A single tryptophan gives this target site its character. It is the only tryptophan in the target chain, a broad aromatic surface on a helix, with an arginine beside it and leucines nearby. The target is Swi5-dependent recombination DNA repair protein 1 from Amphibalanus amphitrite, or possibly one domain of it. The binder is a small helical protein, and its first two helices make the interface.

Target sequence: MQVLALICFAGSLMLARAQHSLPELARLTGCWREAAQQALAELQQRLEARGQPTDMAQLLRHLGIDPHLVRYDTEEQEFLPPNGT

Starting binder sequence: QEVAELAREMWRIIDLAARIWMEVADPEDEELFDAVVAAWERASQDVLDFLAAEIRARGGGGDDDEDLEELLEELEPRREAMLERFRERRRRR

Structures and binding changes alike are what a computation predicts; nobody has observed them in an experiment.

The tryptophan is target Trp32. In the starting model, binder Ile13, Ile14 and Ala17 on helix 1 and Ala39 and Ala43 on helix 2 all rest against it. Binder Glu9 forms a salt bridge with target Arg33, and binder Phe50 covers target His20, Ser21, Leu22 and Leu25. This design is the first current lead. Each trial changes the current lead, and a changed binder replaces it only if predicted to bind better.

## Trial 1: Leu6 to Phe

Binder Leu6 sits on helix 1, where it touches target Leu22, Leu25 and Ala26. The change swaps a branched aliphatic side chain for a larger aromatic one.

Should the binder carry Leu6 to Phe, its affinity for the target is predicted to hold steady. The current lead stays as it was.

Phe6 keeps Leu22 but loses Leu25 and Ala26. Elsewhere, binder Trp40 now reaches target Trp32, while binder Asp49 lets go of His20. These gains and losses may roughly cancel.

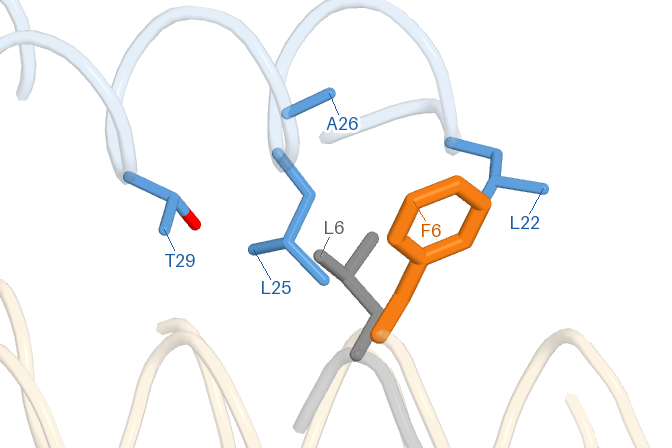
Close-up of binder Leu6 to Phe near target Leu22, Leu25, Ala26 and Thr29, with the old side chain gray, the new one orange and the target's residues blue. Throughout, dashed lines are the polar contacts of just the one model drawn; the discussion ignores those that don't recur across predictions.

## Trial 2: Leu6 to Phe, Ala17 to Lys, Val24 to Gln, Phe50 to Leu

Four changes arrive together. Leu6 has the contacts just described. Ala17 touches target Trp32. Val24 touches target Leu43, and its backbone hydrogen-bonds to Arg46. Phe50, on helix 2, covers His20, Ser21, Leu22 and Leu25.

In comparison to the current lead, the binder carrying all four changes shows a large predicted loss of affinity for the target. The lead is unchanged.

The computation cannot place this binder reliably, so there are no new contacts to interpret. Leu6 to Phe alone is predicted to be neutral, so the damage probably involves the other changes, perhaps the charged and polar side chains put in place of Ala17 and Val24. The trial cannot separate them.

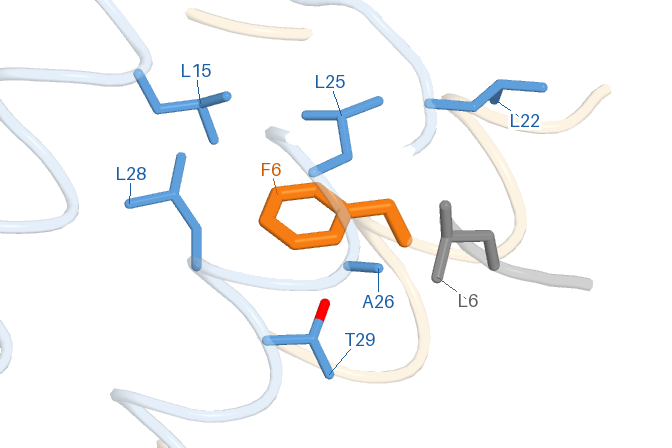
Close-up of binder Leu6 to Phe in the four-change variant, with target Leu15, Leu22, Leu25, Ala26, Leu28 and Thr29.

## Trial 3: Ala39 to Trp

Binder Ala39, on helix 2, rests its small methyl group against target Trp32. The change puts one of the largest side chains in its place.

Entry note: the Ala39 to Trp variant of this binder is predicted to bind the target far less tightly than the current lead. Ala39 stays.

Trp39 finds no lasting contact with the target. Binder Ala17 also loses Trp32, Leu6 loses Ala26 and Asp49 loses His20, although Met10 gains Trp32. The likely reason is size: the space beside Trp32 seems too tight for a second large ring at this position.

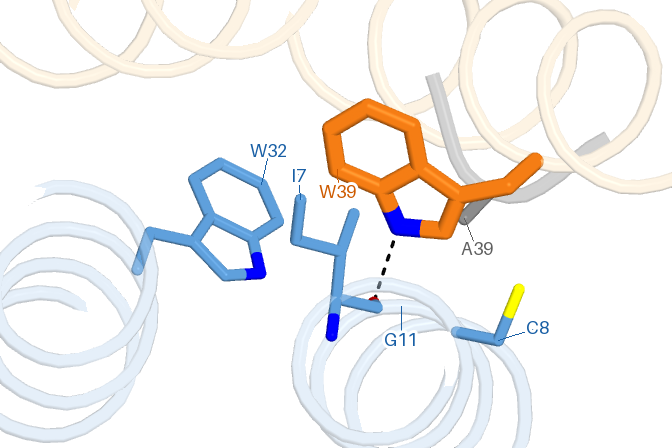
Close-up of binder Ala39 to Trp, with target Ile7, Cys8, Gly11 and Trp32.

## Trial 4: Ala43 to Asp

Binder Ala43 lies one helical turn beyond Ala39 and also rests against target Trp32. The change adds a negative charge and the ability to hydrogen-bond.

Were the binder to take on Ala43 to Asp, the predicted result would be an improvement in binding. The current lead now carries Asp43.

Asp43 still touches Trp32 and now hydrogen-bonds to it as well. Trp40 gains contact with Trp32 as Ala39 loses it, and Val24 reaches target Ala39 and Glu42. The new hydrogen bond is the most likely source of the gain, since tryptophan has a polar group as well as a greasy surface.

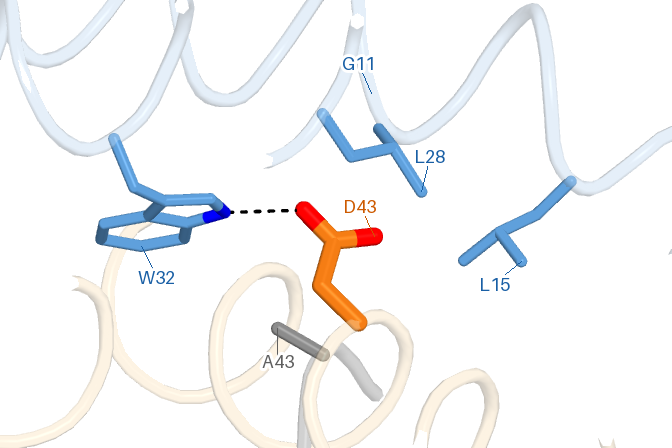
Close-up of binder Ala43 to Asp, with target Gly11, Leu15, Leu28 and Trp32.

## Trial 5: Glu9 to Tyr

Binder Glu9, on helix 1, touches target Thr29 and forms the salt bridge with Arg33. The change trades its charge for an aromatic ring with a hydroxyl.

Should the binder carry Glu9 to Tyr, its affinity for the target is predicted to fall. Glu9 stays.

Tyr9 keeps Thr29, adds Leu69 and hydrogen-bonds to Arg33. Farther off, Ile20 loses Ile65 and Arg42 loses a hydrogen bond to Ser12. A neutral hydrogen bond probably makes up poorly for the lost pairing of opposite charges.

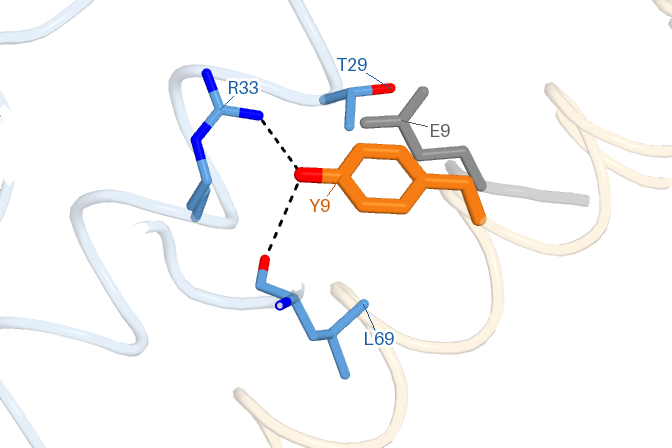
Close-up of binder Glu9 to Tyr, with target Thr29, Arg33 and Leu69.

## Trial 6: Glu9 to Trp

The same position is changed again, from the same starting contacts: Thr29 and the salt bridge with Arg33. This time the replacement is larger still.

In comparison to the current lead, the binder carrying Glu9 to Trp shows a predicted loss of affinity for the target. Glu9 stays again.

Trp9 turns to target His68 and Leu69, leaving both Thr29 and Arg33. Arg42 again loses its hydrogen bond to Ser12. As with tyrosine, the added aromatic contact does not seem to repay the missing negative charge.

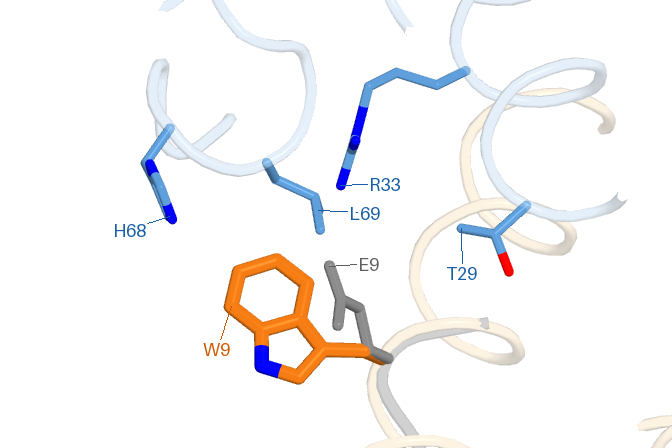
Close-up of binder Glu9 to Trp, with target Thr29, Arg33, His68 and Leu69.

## Trial 7: Val36 to Leu

Binder Val36, on helix 2, only grazes target Cys8 and Trp32. The change lengthens a greasy side chain.

Entry note: the Val36 to Leu variant of this binder is predicted to bind the target about as tightly as the current lead, which therefore stays as it was.

Leu36 makes firmer contact with Phe9 and Trp32. Binder Trp21 gains Met1 and Ala35, including a hydrogen bond to the Ala35 backbone, while Ile20 loses Ile65. The contacts alone would suggest a gain, so they do not explain the even result.

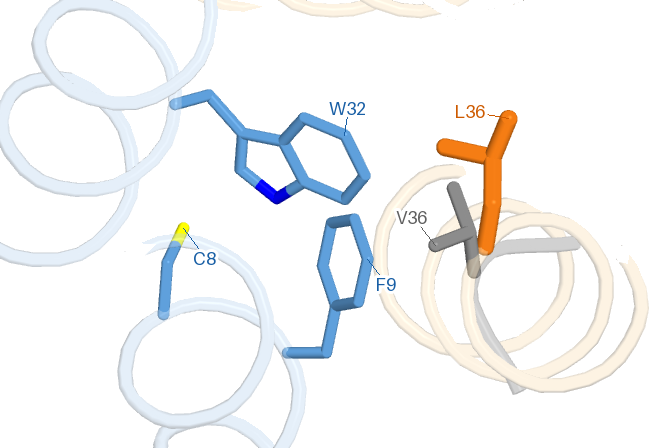
Close-up of binder Val36 to Leu, with target Cys8, Phe9 and Trp32.

## Trial 8: Met10 to Ala

Binder Met10, on helix 1, lies across target Leu25, Leu28 and Thr29. The change cuts its long, flexible side chain back to a methyl group.

Were the binder to take on Met10 to Ala, the predicted result would be an improvement in binding. The current lead now carries Ala10 and Asp43.

Ala10 touches only Leu25. Phe50 regains Ser21, but Val24 loses Ala39 and Arg42 loses Ser12. The contacts listed do not account for the gain.

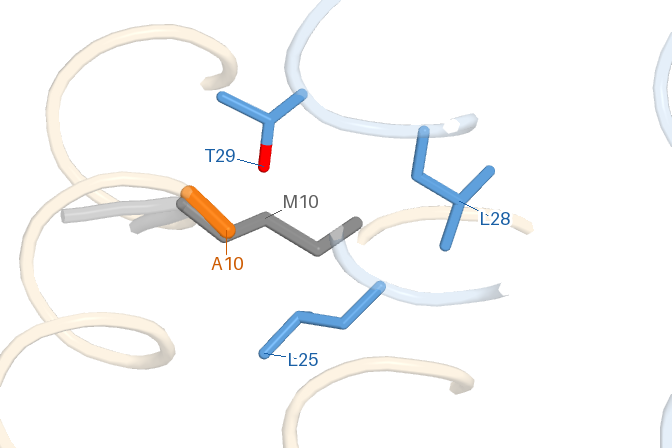
Close-up of binder Met10 to Ala, with target Leu25, Leu28 and Thr29.

## Trial 9: Trp40 to Met

Binder Trp40, on helix 2, rests against target Trp32. The change replaces its flat aromatic ring with a slim, flexible chain.

Should the binder carry Trp40 to Met, its affinity for the target is predicted to fall. Trp40 stays.

Met40 makes only a glancing contact with Trp32. Ala39 moves back against Trp32 and Glu9 regains Thr29, yet neither appears to make up the difference. Losing the broad contact between two aromatic side chains is the probable cause.

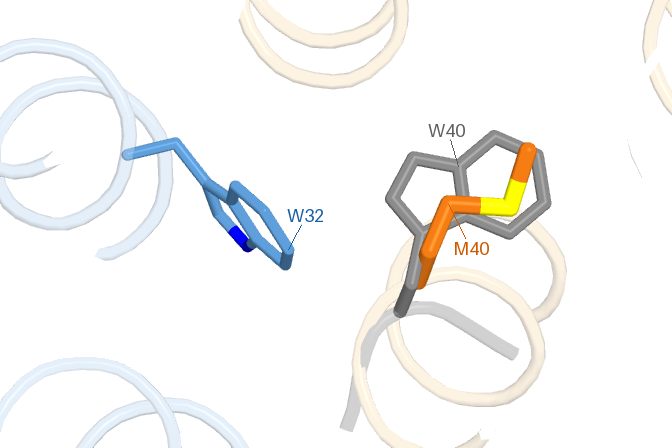
Close-up of binder Trp40 to Met, with target Trp32.

## Trial 10: Leu32 to Asp

Binder Leu32, near the start of helix 2, touches target Ala5. The change turns a greasy side chain into a charged one.

In comparison to the current lead, the binder carrying Leu32 to Asp shows no predicted change in affinity for the target. The lead keeps Leu32.

Asp32 has no lasting contact with the target. The lost touch on Ala5 probably contributed little.

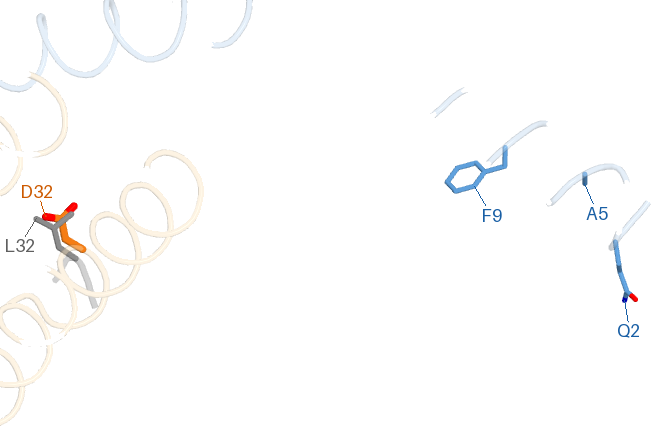
Close-up of binder Leu32 to Asp, with target Gln2, Ala5 and Phe9.

## Trial 11: Asp43 to Ala

This change restores the starting residue at position 43, now alongside Ala10. Asp43 touches target Leu28 and Trp32 and hydrogen-bonds to Trp32.

Entry note: the Asp43 to Ala variant of this binder is predicted to bind the target less tightly than the current lead. Asp43 stays.

Ala43 still touches Trp32 but loses Leu28 and the hydrogen bond. Trp40 also leaves Trp32, despite new contacts from Ala17 and Trp21 to Ala35 and from Trp21 to Val3. The result mirrors Trial 4 and again suggests that the hydrogen bond matters.

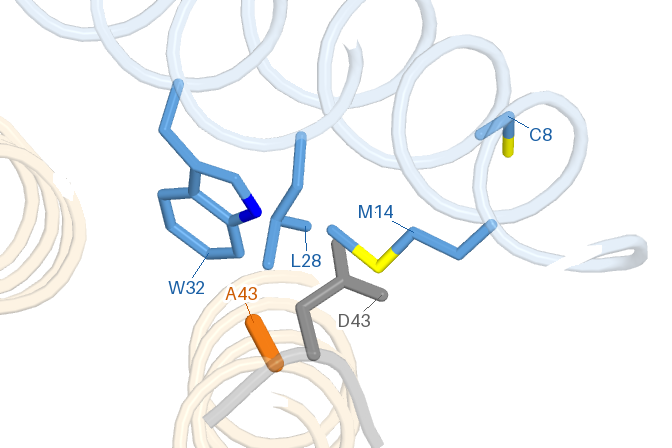
Close-up of binder Asp43 to Ala, with target Cys8, Met14, Leu28 and Trp32.

## Trial 12: Ala7 to Ile

Binder Ala7, on helix 1, barely reaches target Leu25. The change offers a much larger greasy side chain.

Were the binder to take on Ala7 to Ile, the predicted result would be no change in binding. Ala7 stays.

Ile7 still makes only a marginal contact with Leu25, which fits the even outcome: the added bulk seems not to meet the target.

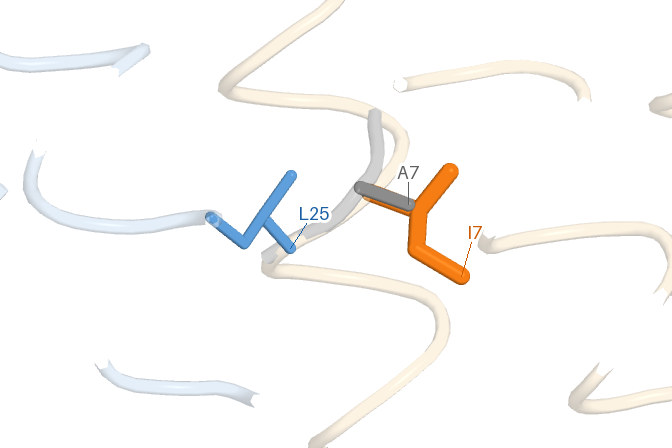
Close-up of binder Ala7 to Ile, with target Leu25.

## Trial 13: Ile13 to Val, Ile20 to Leu, Leu32 to Asp, Asp46 to Ala

Four changes come together. Ile13 touches target Thr29, Trp32, Arg33 and Leu69. Ile20 touches Ala39, Leu40 and Ile65. Leu32 touches Ala5, and Asp46 forms a salt bridge with Arg17.

Should the binder carry all four changes, its affinity for the target is predicted to rise. The current lead now carries Ala10, Val13, Leu20, Asp32, Asp43 and Ala46.

Val13 keeps every contact of Ile13. Leu20 exchanges Ala39 for Ala36, Asp32 lightly meets Met1, and Ala46 loses the salt bridge for a faint touch on Leu28. Val24 regains Ala39. Leu32 to Asp is predicted to be neutral alone, but the source of the gain among the others, or in their combination, remains unresolved.

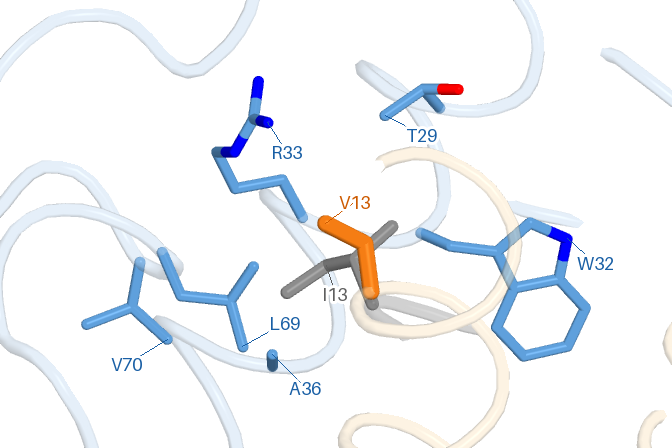
Close-up of binder Ile13 to Val in the four-change variant, with target Thr29, Trp32, Arg33, Ala36, Leu69 and Val70.

## Trial 14: Leu20 to Tyr, Ala35 to Leu, Trp40 to Leu, Asp49 to Asn

Another group of four. Leu20 touches target Ala36, Leu40 and Ile65. Ala35 has no lasting contact, Trp40 rests against Trp32, and Asp49 just reaches His20.

In comparison to the current lead, the binder carrying these four changes shows a predicted loss of affinity for the target. None is kept.

Tyr20 gives up Ala36 for Leu43 and Leu63. Leu35 gains Leu4, Leu40 still touches Trp32, and Asn49 remains marginal at His20. Ile14 and Leu16 also gain contacts, so the contacts do not explain the loss. Replacing Trp40 may contribute, as in Trial 9, but this trial cannot show it.

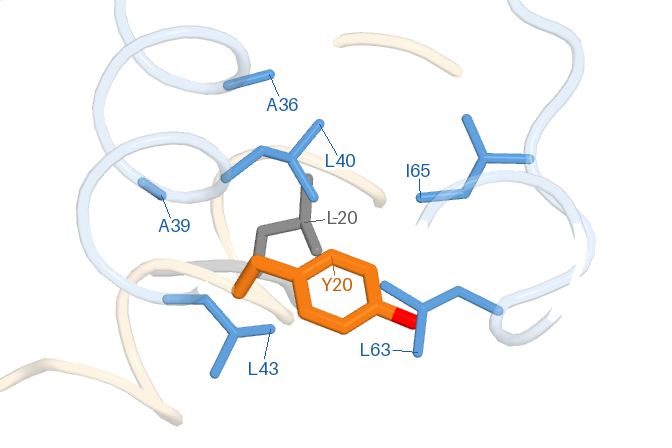
Close-up of binder Leu20 to Tyr in the four-change variant, with target Ala36, Ala39, Leu40, Leu43, Leu63 and Ile65.

## Trial 15: Val47 to Ala

Binder Val47, on helix 2, lightly touches target Leu25 and Leu28. The change trims its greasy side chain.

Entry note: the Val47 to Ala variant of this binder is predicted to bind the target less tightly than the current lead. Val47 stays.

Ala47 has no lasting target contact, though Ala10 gains Thr29. The smaller side chain probably leaves the leucines less well covered.

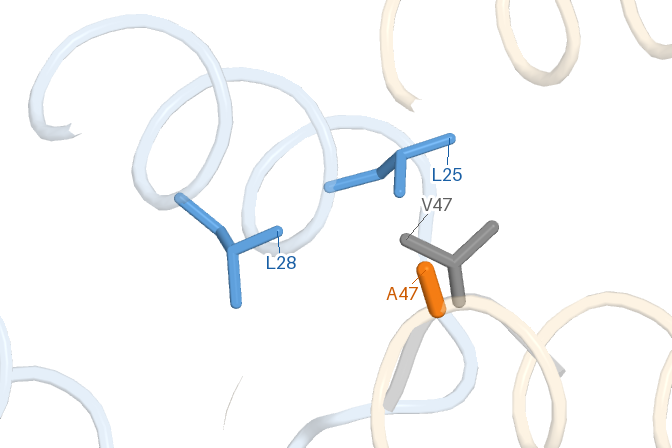
Close-up of binder Val47 to Ala, with target Leu25 and Leu28.

## Trial 16: Asp43 to Val

Position 43 is changed once more. Asp43 touches and hydrogen-bonds to target Trp32. Valine is similar in size but has no polar group.

Were the binder to take on Asp43 to Val, the predicted result would be a loss of binding. Asp43 stays.

Val43 touches both Leu28 and Trp32, and Val36 gains Leu4, while Leu20 loses Ile65. Greasy contact with Trp32 survives but the hydrogen bond does not, the likeliest reason for the loss.

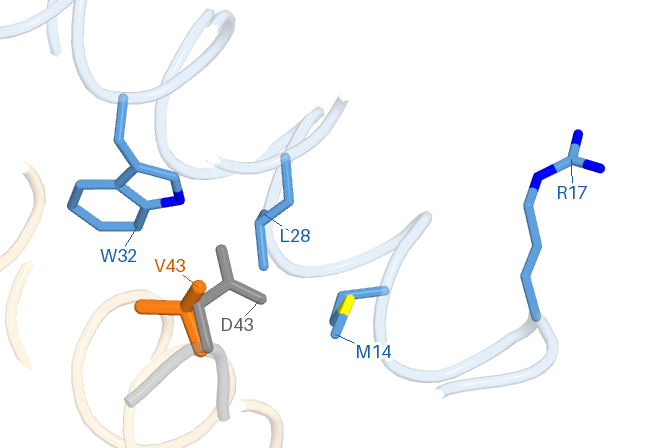
Close-up of binder Asp43 to Val, with target Met14, Arg17, Leu28 and Trp32.

## The final design

The best design is the lead from Trial 13, with Ala10, Val13, Leu20, Asp32, Asp43 and Ala46. It is predicted to bind far better than the starting design, and its modelled interface is confident.

Final binder sequence: QEVAELAREAWRVIDLAARLWMEVADPEDEEDFDAVVAAWERDSQAVLDFLAAEIRARGGGGDDDEDLEELLEELEPRREAMLERFRERRRRR

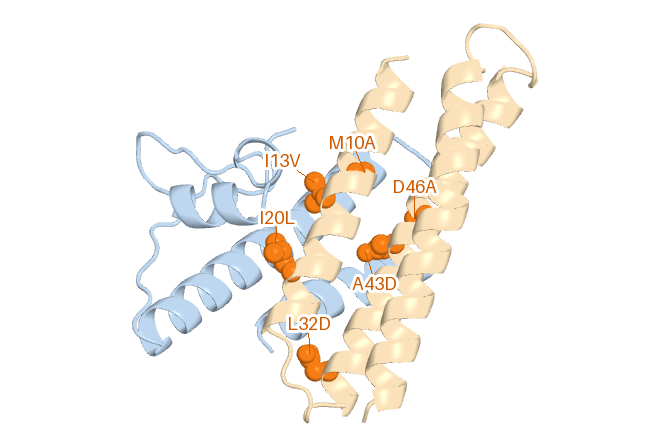
The whole final complex, with the target pale blue, the binder pale orange and the side chains that differ from the start shown as orange spheres.

## What this target wants from a binder

The predictions favor a binder that treats target Trp32 as both greasy and polar. Position 43 wants aspartate, which outperforms alanine and valine while touching the same ring. Position 40 favors tryptophan over methionine; leucine there was tried only within a losing group. Position 39 wants to stay small, since tryptophan is strongly disfavored.

Beside Trp32, Arg33 calls for a negative charge. Glutamate at position 9 is favored over tyrosine and tryptophan, even though both find other contacts.

Along the leucine-rich surface, valine at position 47 is favored over alanine, but more bulk is not always better: alanine beats methionine at position 10. Val13 and Leu20 fit the greasy surface in the final model, although their separate effects, like that of Ala46, are unknown. Phe50 and Val24 make broad contacts there too, but were changed only in a group that failed badly, so their individual importance is unproven.

Positions 6, 7, 32 and 36 look tolerant of the single changes tried. What the predictions advise against is crowding position 39, giving up the charge at position 9, or removing the hydrogen bond at position 43.